The target is a DUF3630 family protein from Pseudomonadota.

Target sequence: MAKTYLFLKPSELPLSASDLSAESVSPIGAEEVATCLKQALPSLAWSSPTEASGETENGWVEFSQPGEGSTRSLALRCSLRSDYSSLVQSLCDRFGWVAFDQTPMMFQPHRIPTAV

Starting nanobody, numbered sequentially along the chain: DVQLVESGGGLVHPGGSLRLSCAASGRTFSIYVMGWFRQAPGKDREFVAAINWRTGSTYYADSVQGRFTISRDNDKNSVYLQMNSLKPEDTAVYYCAALSFGRGIKLDILYQYWGRGTQVTVSS

Computed backbone of the complex, before any changes:
Amino acid sequence: MAKTYLFLKPSELPLSASDLSAESVSPIGAEEVATCLKQALPSLAWSSPTEASGETENGWVEFSQPGEGSTRSLALRCSLRSDYSSLVQSLCDRFGWVAFDQTPMMFQPHRIPTAV
Amino acid sequence: DVQLVESGGGLVHPGGSLRLSCAASGRTFSIYVMGWFRQAPGKDREFVAAINWRTGSTYYADSVQGRFTISRDNDKNSVYLQMNSLKPEDTAVYYCAALSFGRGIKLDILYQYWGRGTQVTVSS
Repeated sequence: MAKTYLFLKPSELPLSASDLSAESVSPIGAEEVATCLKQALPSLAWSSPTEASGETENGWVEFSQPGEGSTRSLALRCSLRSDYSSLVQSLCDRFGWVAFDQTPMMFQPHRIPTAV
Repeated sequence: DVQLVESGGGLVHPGGSLRLSCAASGRTFSIYVMGWFRQAPGKDREFVAAINWRTGSTYYADSVQGRFTISRDNDKNSVYLQMNSLKPEDTAVYYCAALSFGRGIKLDILYQYWGRGTQVTVSS
């Protein structure tokens, strides 16, 4: 049992969920993601350049960049039984990412998550 | 972690019909939207149709509205695309794709999982 958050790198902040496009979402490269996640979550174990997992204060996490070739998102897979919203918000705040959960709620840097 | 397999493509005369299927397997609980995209030789990939897993809401490109119908079978983790009144311009490779949240459903760059495609050829 797991839930997923999807992180995107907006071209401009704040991002409107209605304005998602090729222009409003920038690529997130694997090296950029790895640099960011190693800074924020240094205890993660990296099984490949694009996959990392480990235990956090919020519980177990699995990060991955799906797809082949260009990548425009970072996925976080995590337990349904724990609250990961503070972790997700902190990554958004620190790296300028936005995130969506599956309901969907949108997280943006330094803003209260909103239903979209 | 999600695998998508398309089937049902083929050769058909103009005005004919085909039904495409897409079976999802793996961690399918993360799917919120299933969509169909197509790519003709020398053209960009374009949105065709999508269905929201949770609500059943459907979405269509203008070029197929009224001719194509997308449907779902959540018990079989499958979606279907019924294509009627087919035209030569519908000739393309059709791809099934899955998206883990309910925004950007027409935007192929956000879809995380893709099938390998099935060829549809409409020719006299």

All structures and binding effects described here are computed predictions, not measurements.

## Candidate 1: L107F and L110A

Two substitutions in the binder's CDR3 loop, L107F and L110A, are together predicted to impair binding. One leucine becomes aromatic and the other shrinks to a methyl group. Neither design is placed reliably on the target, so contacts cannot explain the difference. The starting design remains the incumbent, the best so far.

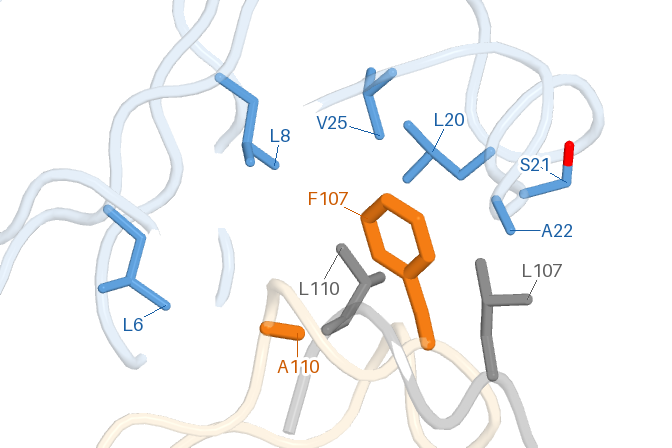
L107F and L110A near target Leu6, Leu8, Leu20 and Val25, with old side chains gray, new ones orange and target residues blue. Only one of the repeated predictions is pictured each time, with dashes for its possible hydrogen bonds; the description keeps to bonds found in a majority of the models.

## Candidate 2: R103K and L107Y

The pair R103K and L107Y is predicted to be roughly neutral. It keeps a positive charge at binder position 103 and adds an aromatic ring at 107. The binding mode is still uncertain, and neither substitution is kept.

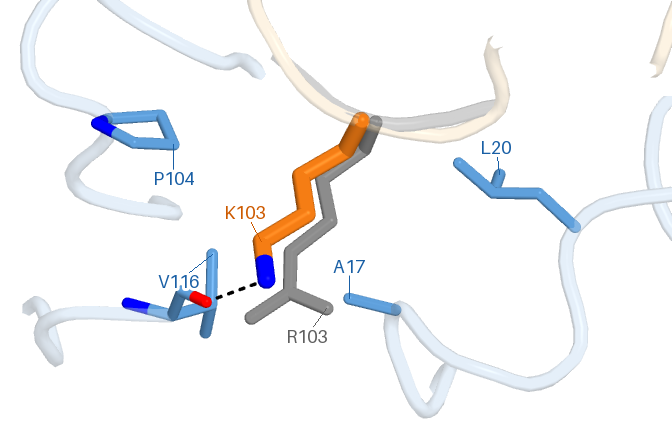
R103K beside target Ala17, Leu20, Pro104 and Val116.

## Candidate 3: F101N and L110G

With F101N and L110G, the nanobody is predicted to bind worse. CDR3 loses two hydrophobic side chains, and glycine may make it floppier, but there is no trustworthy pose against which to check either explanation.

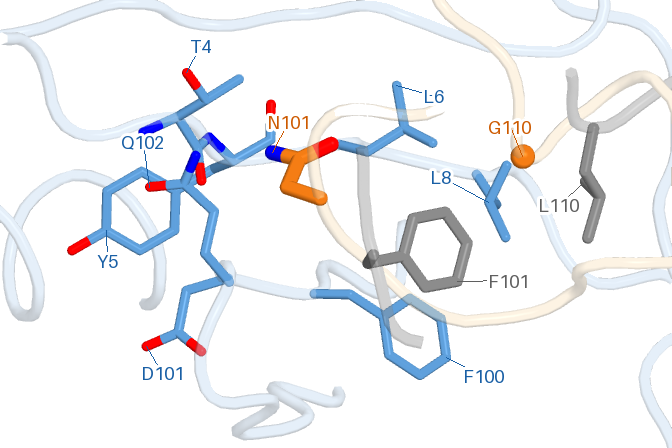
F101N and L110G with target Leu6, Leu8, Phe100 and Gln102.

## Candidate 4: S100Y and I109A

Combining S100Y with I109A is predicted to improve binding greatly, and this candidate becomes the incumbent. The nanobody now has a well-defined position on the target. Its Ala109 sits against target Leu8 and Arg72, while its Tyr100 only grazes target Gln102.

A small alanine may let the loop settle where a branched isoleucine would not fit. Because the substitutions arrive together, however, neither can take the credit alone.

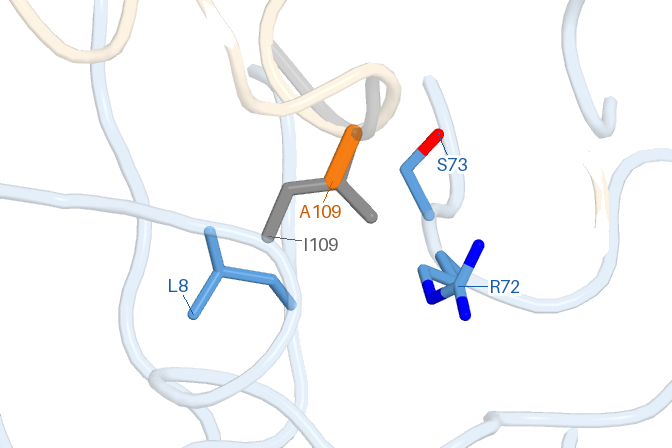
I109A with target Leu8, Arg72 and Ser73, the old binder overlaid on the new pose.

## Candidate 5: Y111K

On its own, Y111K is predicted to be strongly deleterious. The incumbent's Tyr111 makes only light contact with target Leu6 and Pro66, yet the lysine variant has no reliable pose. Such slight contacts do not explain so large a loss. Perhaps the ring supports the shape of CDR3 in a way that a flexible, charged side chain cannot.

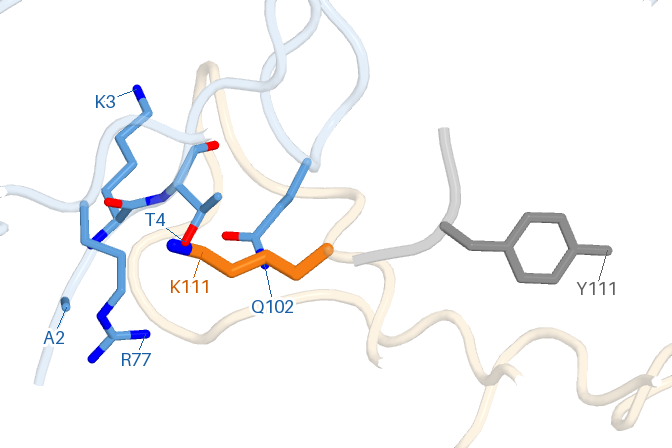
Y111K overlaid on the incumbent's pose, near target Lys3, Thr4, Arg77 and Gln102.

## Candidate 6: A109L and L110V

The candidate carrying A109L and L110V is far inferior by the score. In the incumbent, Ala109 rests against target Leu8 and Arg72, and Leu110 against target Leu8 and Phe100. The larger Leu109 keeps target Leu8 but trades Arg72 for Ser26 and Pro27, with a backbone hydrogen bond to Ser73. The shorter Val110 merely brushes target Leu6, Leu8 and Leu20.

The effects spread. Binder Leu107 shifts from target Val25 to Ala22, and target Arg72 loses both a salt bridge with binder Asp44 and a backbone hydrogen bond from binder Arg45. Both substitutions are hydrophobic, which suggests that size and shape matter here as well as greasiness.

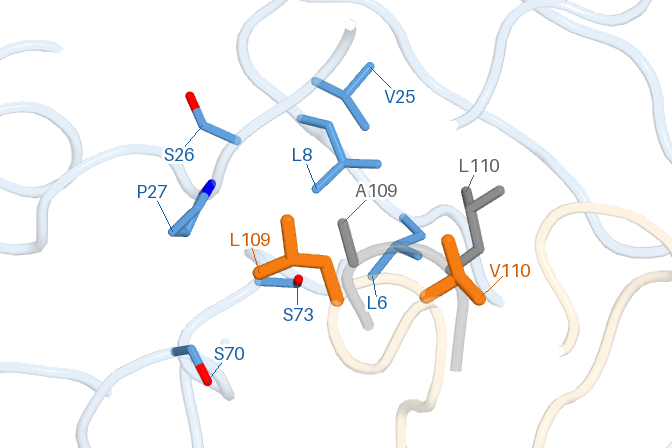
A109L and L110V among target Leu6, Leu8, Ser26, Pro27 and Ser73.

## Candidate 7: Y100R and A109R

Introducing two arginines, Y100R and A109R, is predicted to impair binding severely. The defined pose is lost, including the fit of binder Ala109 against target Leu8 and Arg72. A long, positive side chain could crowd that spot and repel target Arg72, though the substitution at 100 may also contribute.

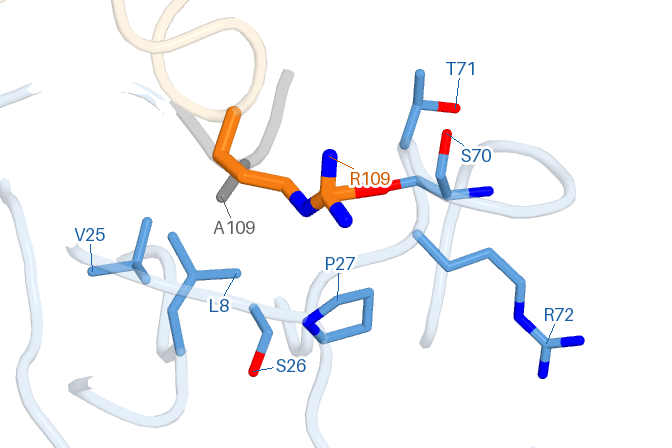
A109R with target Leu8, Val25, Pro27 and Arg72.

## Candidate 8: F101Y

F101Y adds just a hydroxyl group, and the candidate is predicted to bind much worse. Binder Phe101 lies against target Phe100, Gln102 and Pro104. Tyrosine keeps the contacts with target Phe100 and Pro104 but loses Gln102. A plausible reading is that this largely nonpolar patch cannot take the hydroxyl without displacing the ring.

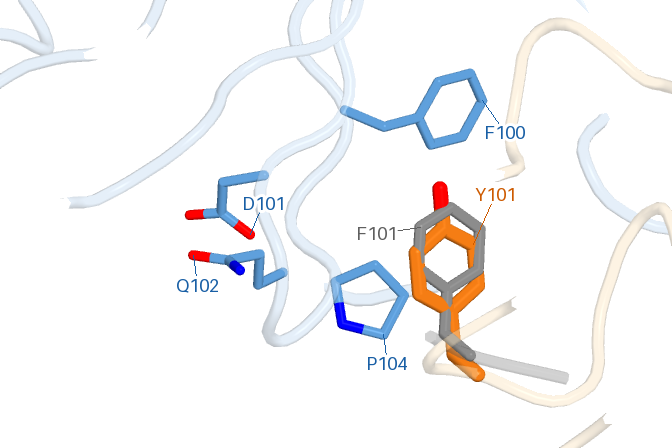
F101Y beside target Phe100, Asp101, Gln102 and Pro104.

## Candidate 9: L110I and Y113W

Together, L110I and Y113W are predicted to be highly deleterious. Binder Ile110 still meets target Phe100 but exchanges Leu8 for Leu6 and Leu20. Binder position 113 makes no persistent target contact with either ring.

Elsewhere, binder Arg103 gains contact with target Ala17, but binder Asp44 and Arg45 let go of target Arg72, and binder Phe101 loses target Gln102. Either isoleucine's different branching or tryptophan's bulk could be repositioning the loop.

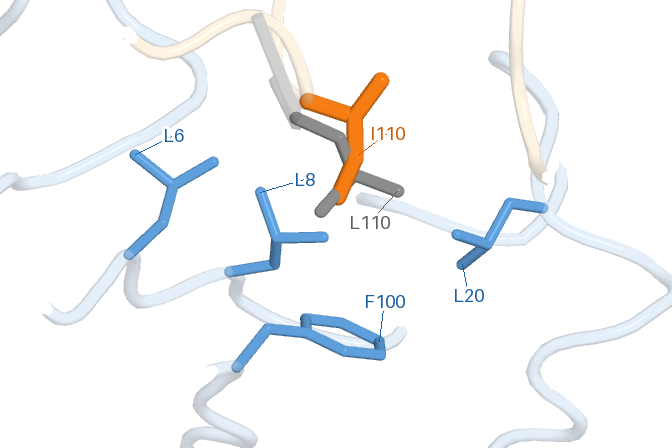
L110I among target Leu6, Leu8, Leu20 and Phe100.

## Candidate 10: Q112N

Q112N is predicted to leave binding about unchanged, so the incumbent stays. Binder Gln112 hydrogen-bonds to target Thr4 and Gln102 and also leans on Thr4. The shorter asparagine gives up those bonds and contacts target Leu6 instead. The hydrogen bonds may be worth little overall, as often happens when polar groups can bond equally well to water.

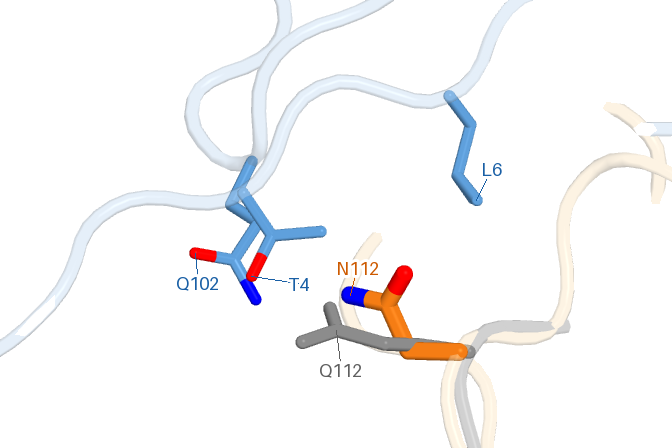
Q112N with target Thr4, Leu6 and Gln102.

## Candidate 11: F101N

The single substitution F101N is predicted to impair binding. Where the binder's phenylalanine spans target Phe100, Gln102 and Pro104, asparagine reaches only Pro104. A small polar amide probably cannot replace the ring's broad nonpolar face. Taken with the tyrosine result, this points to a preference for an unadorned aromatic ring.

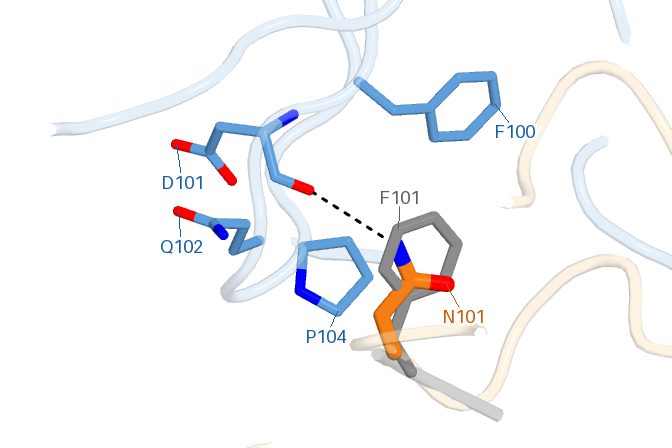
F101N near target Phe100, Gln102 and Pro104.

## Candidate 12: F101S and Y111H

By the score, the combination of F101S and Y111H is far inferior to the incumbent. Serine removes the binder ring that covers target Phe100, Gln102 and Pro104, while histidine replaces the tyrosine that skims target Leu6 and Pro66. No dependable pose remains. Both positions have been sensitive to single substitutions, so either could be responsible.

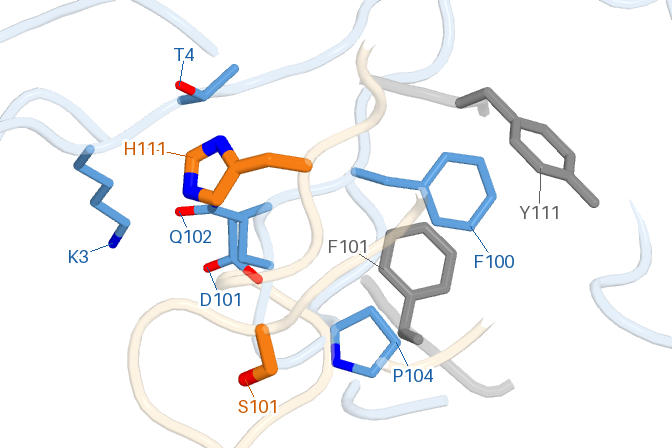
F101S and Y111H overlaid on the incumbent's pose, with target Thr4, Phe100, Gln102 and Pro104.

## Candidate 13: R103T and L107A

With R103T and L107A, the nanobody is predicted to bind far worse, and its placement becomes uncertain. In the incumbent, Arg103 hydrogen-bonds to the backbone of target Val116, and Leu107 nestles against target Leu20, Ser21 and Val25. Threonine likely lacks the reach for that bond, and alanine would cover less of the hydrophobic patch. The two effects cannot be separated here.

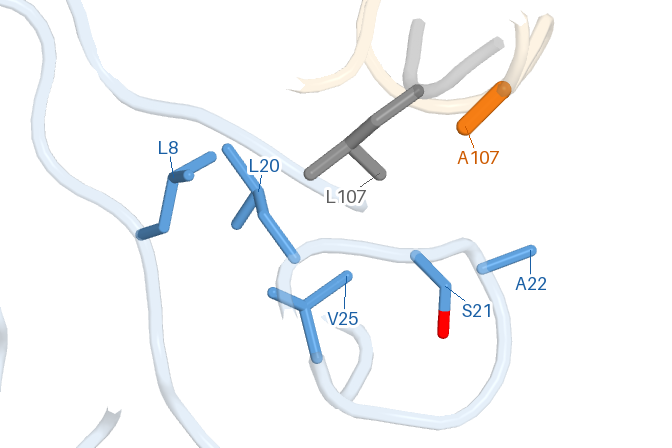
L107A beside target Leu20, Ser21, Ala22 and Val25.

## Candidate 14: Y100S and Q112A

Y100S, which restores the original serine, and Q112A are together predicted to be beneficial. This candidate is the new incumbent, with Ala109 carried along.

Binder Ser100 sits against target Gln102 and hydrogen-bonds to it, where tyrosine had hardly made contact. Binder Ala112 drops glutamine's hydrogen bonds and only lightly touches target Leu6, Pro66 and Gln102. Binder Arg103 gains a hydrogen bond to the backbone of target Ala17, although binder Phe101 loses target Phe100 and binder Leu110 loses target Leu8.

The smaller side chains may allow the loop to reseat more comfortably. Tyr100 also appears unnecessary for the earlier gain, at least with alanine at 112.

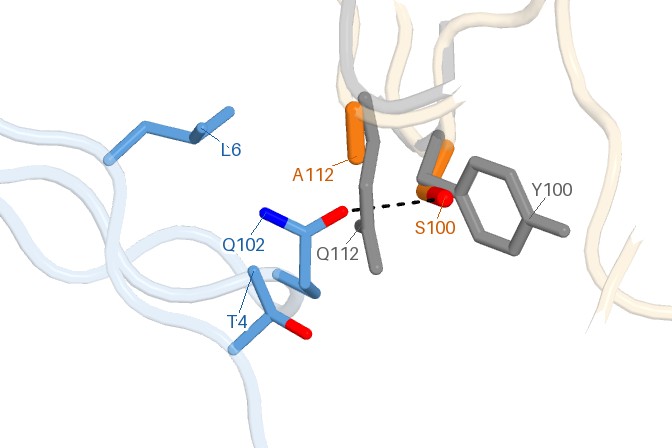
Y100S and Q112A with target Thr4, Leu6 and Gln102.

## Candidate 15: F101Y

Applied to the new incumbent, F101Y is again predicted to be strongly deleterious. The tyrosine retains phenylalanine's contacts with target Gln102 and Pro104. However, the hydrogen bonds from binder Ser100 to target Gln102 and from binder Arg103 to the target's Ala17 backbone disappear. Accommodating the hydroxyl seems to disturb the neighboring parts of the loop.

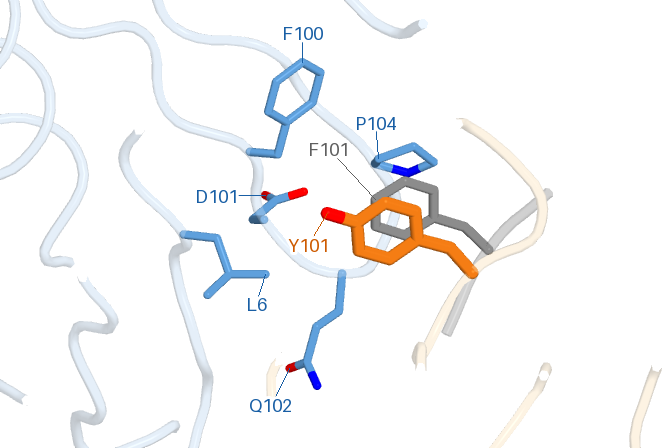
F101Y among target Leu6, Phe100, Gln102 and Pro104.

## Candidate 16: L110T and Y111K

Pairing L110T with Y111K is predicted to impair binding sharply, leaving no well-defined complex. A polar threonine replaces the binder leucine that rests on target Phe100, and lysine replaces the tyrosine near target Leu6 and Pro66. Y111K alone gave a large predicted loss earlier, so this says little about threonine itself.

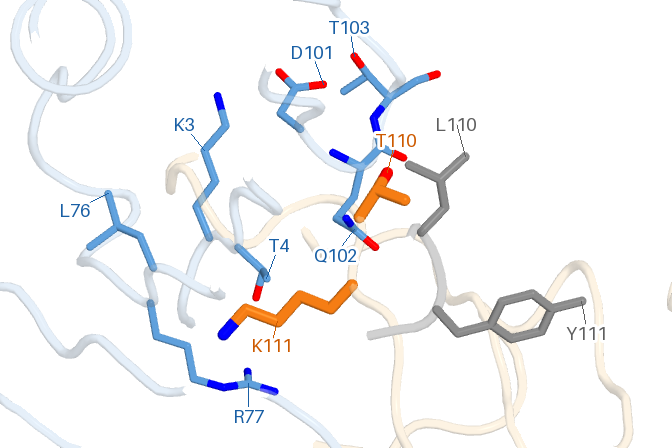
L110T and Y111K overlaid on the incumbent's pose, near target Lys3, Thr4, Arg77 and Gln102.

## Candidate 17: A112L

A112L is predicted to improve binding and is carried forward. Alanine only skims target Leu6, Pro66 and Gln102, whereas leucine packs against target Thr4 and Leu6. The gain plausibly comes from burying more nonpolar surface, something alanine is too short for and the amides are less suited to.

Meanwhile, binder Asp44 loses its salt bridge with target Arg72, and binder Tyr95 loses contact with target Glu68. Those framework contacts therefore appear dispensable.

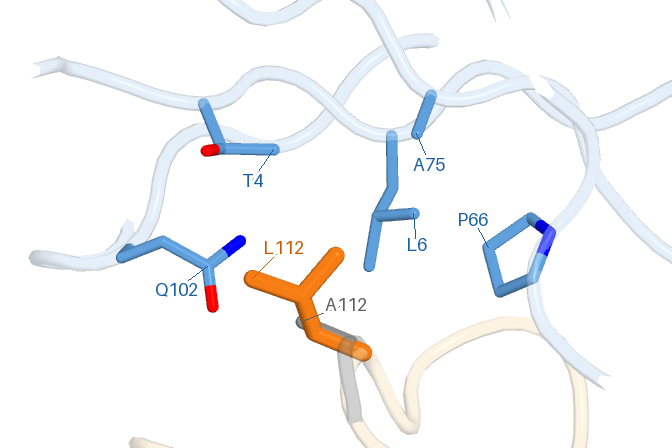
A112L with target Thr4, Leu6, Pro66, Ala75 and Gln102.

## The final design

Candidate 17 is the best overall: DVQLVESGGGLVHPGGSLRLSCAASGRTFSIYVMGWFRQAPGKDREFVAAINWRTGSTYYADSVQGRFTISRDNDKNSVYLQMNSLKPEDTAVYYCAALSFGRGIKLDALYLYWGRGTQVTVSS

It differs from the start only by I109A and Q112L, yet it is predicted to bind far better, with a confidently modelled interface.

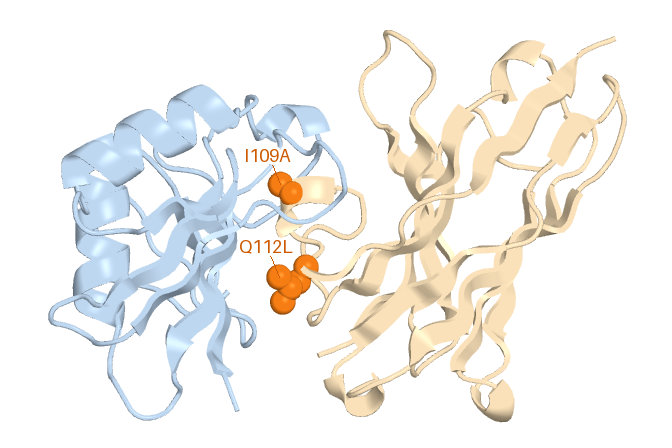
The final complex, with the target pale blue, the binder pale orange and the side chains that differ from the start as orange spheres.

## What this target wants

The predictions favor an interface carried by CDR3, with nonpolar side chains of well-matched size. Binder Phe101 lies on target Gln102 and Pro104, Leu107 on target Leu20, Ser21 and Val25, and Leu110 on target Phe100. Leucine at binder position 112, against target Thr4 and Leu6, is the one gain traced to a single substitution. Position 109 seems to need a small residue: alanine fits against target Leu8 and Arg72 and makes a backbone hydrogen bond to Ser73.

Polar contacts surround this core. Binder Ser100 hydrogen-bonds to target Gln102, binder Arg103 reaches the target backbone at Ala17 and Val116, and binder Asp108 forms a salt bridge with target Arg72. Outside CDR3, binder Asp1 pairs with target Arg77, Arg27 touches target Met1, and Trp114 rests on target Pro66 and Gly67. No candidate tests these outer residues or Asp108.

The predictions most clearly disfavor tyrosine or asparagine at binder position 101, and lysine in place of Tyr111, despite that residue's scant target contact. Paired substitutions also argue, less directly, against enlarging Ala109, shortening Arg103 and Leu107, or replacing Leu110 with a smaller or differently branched side chain.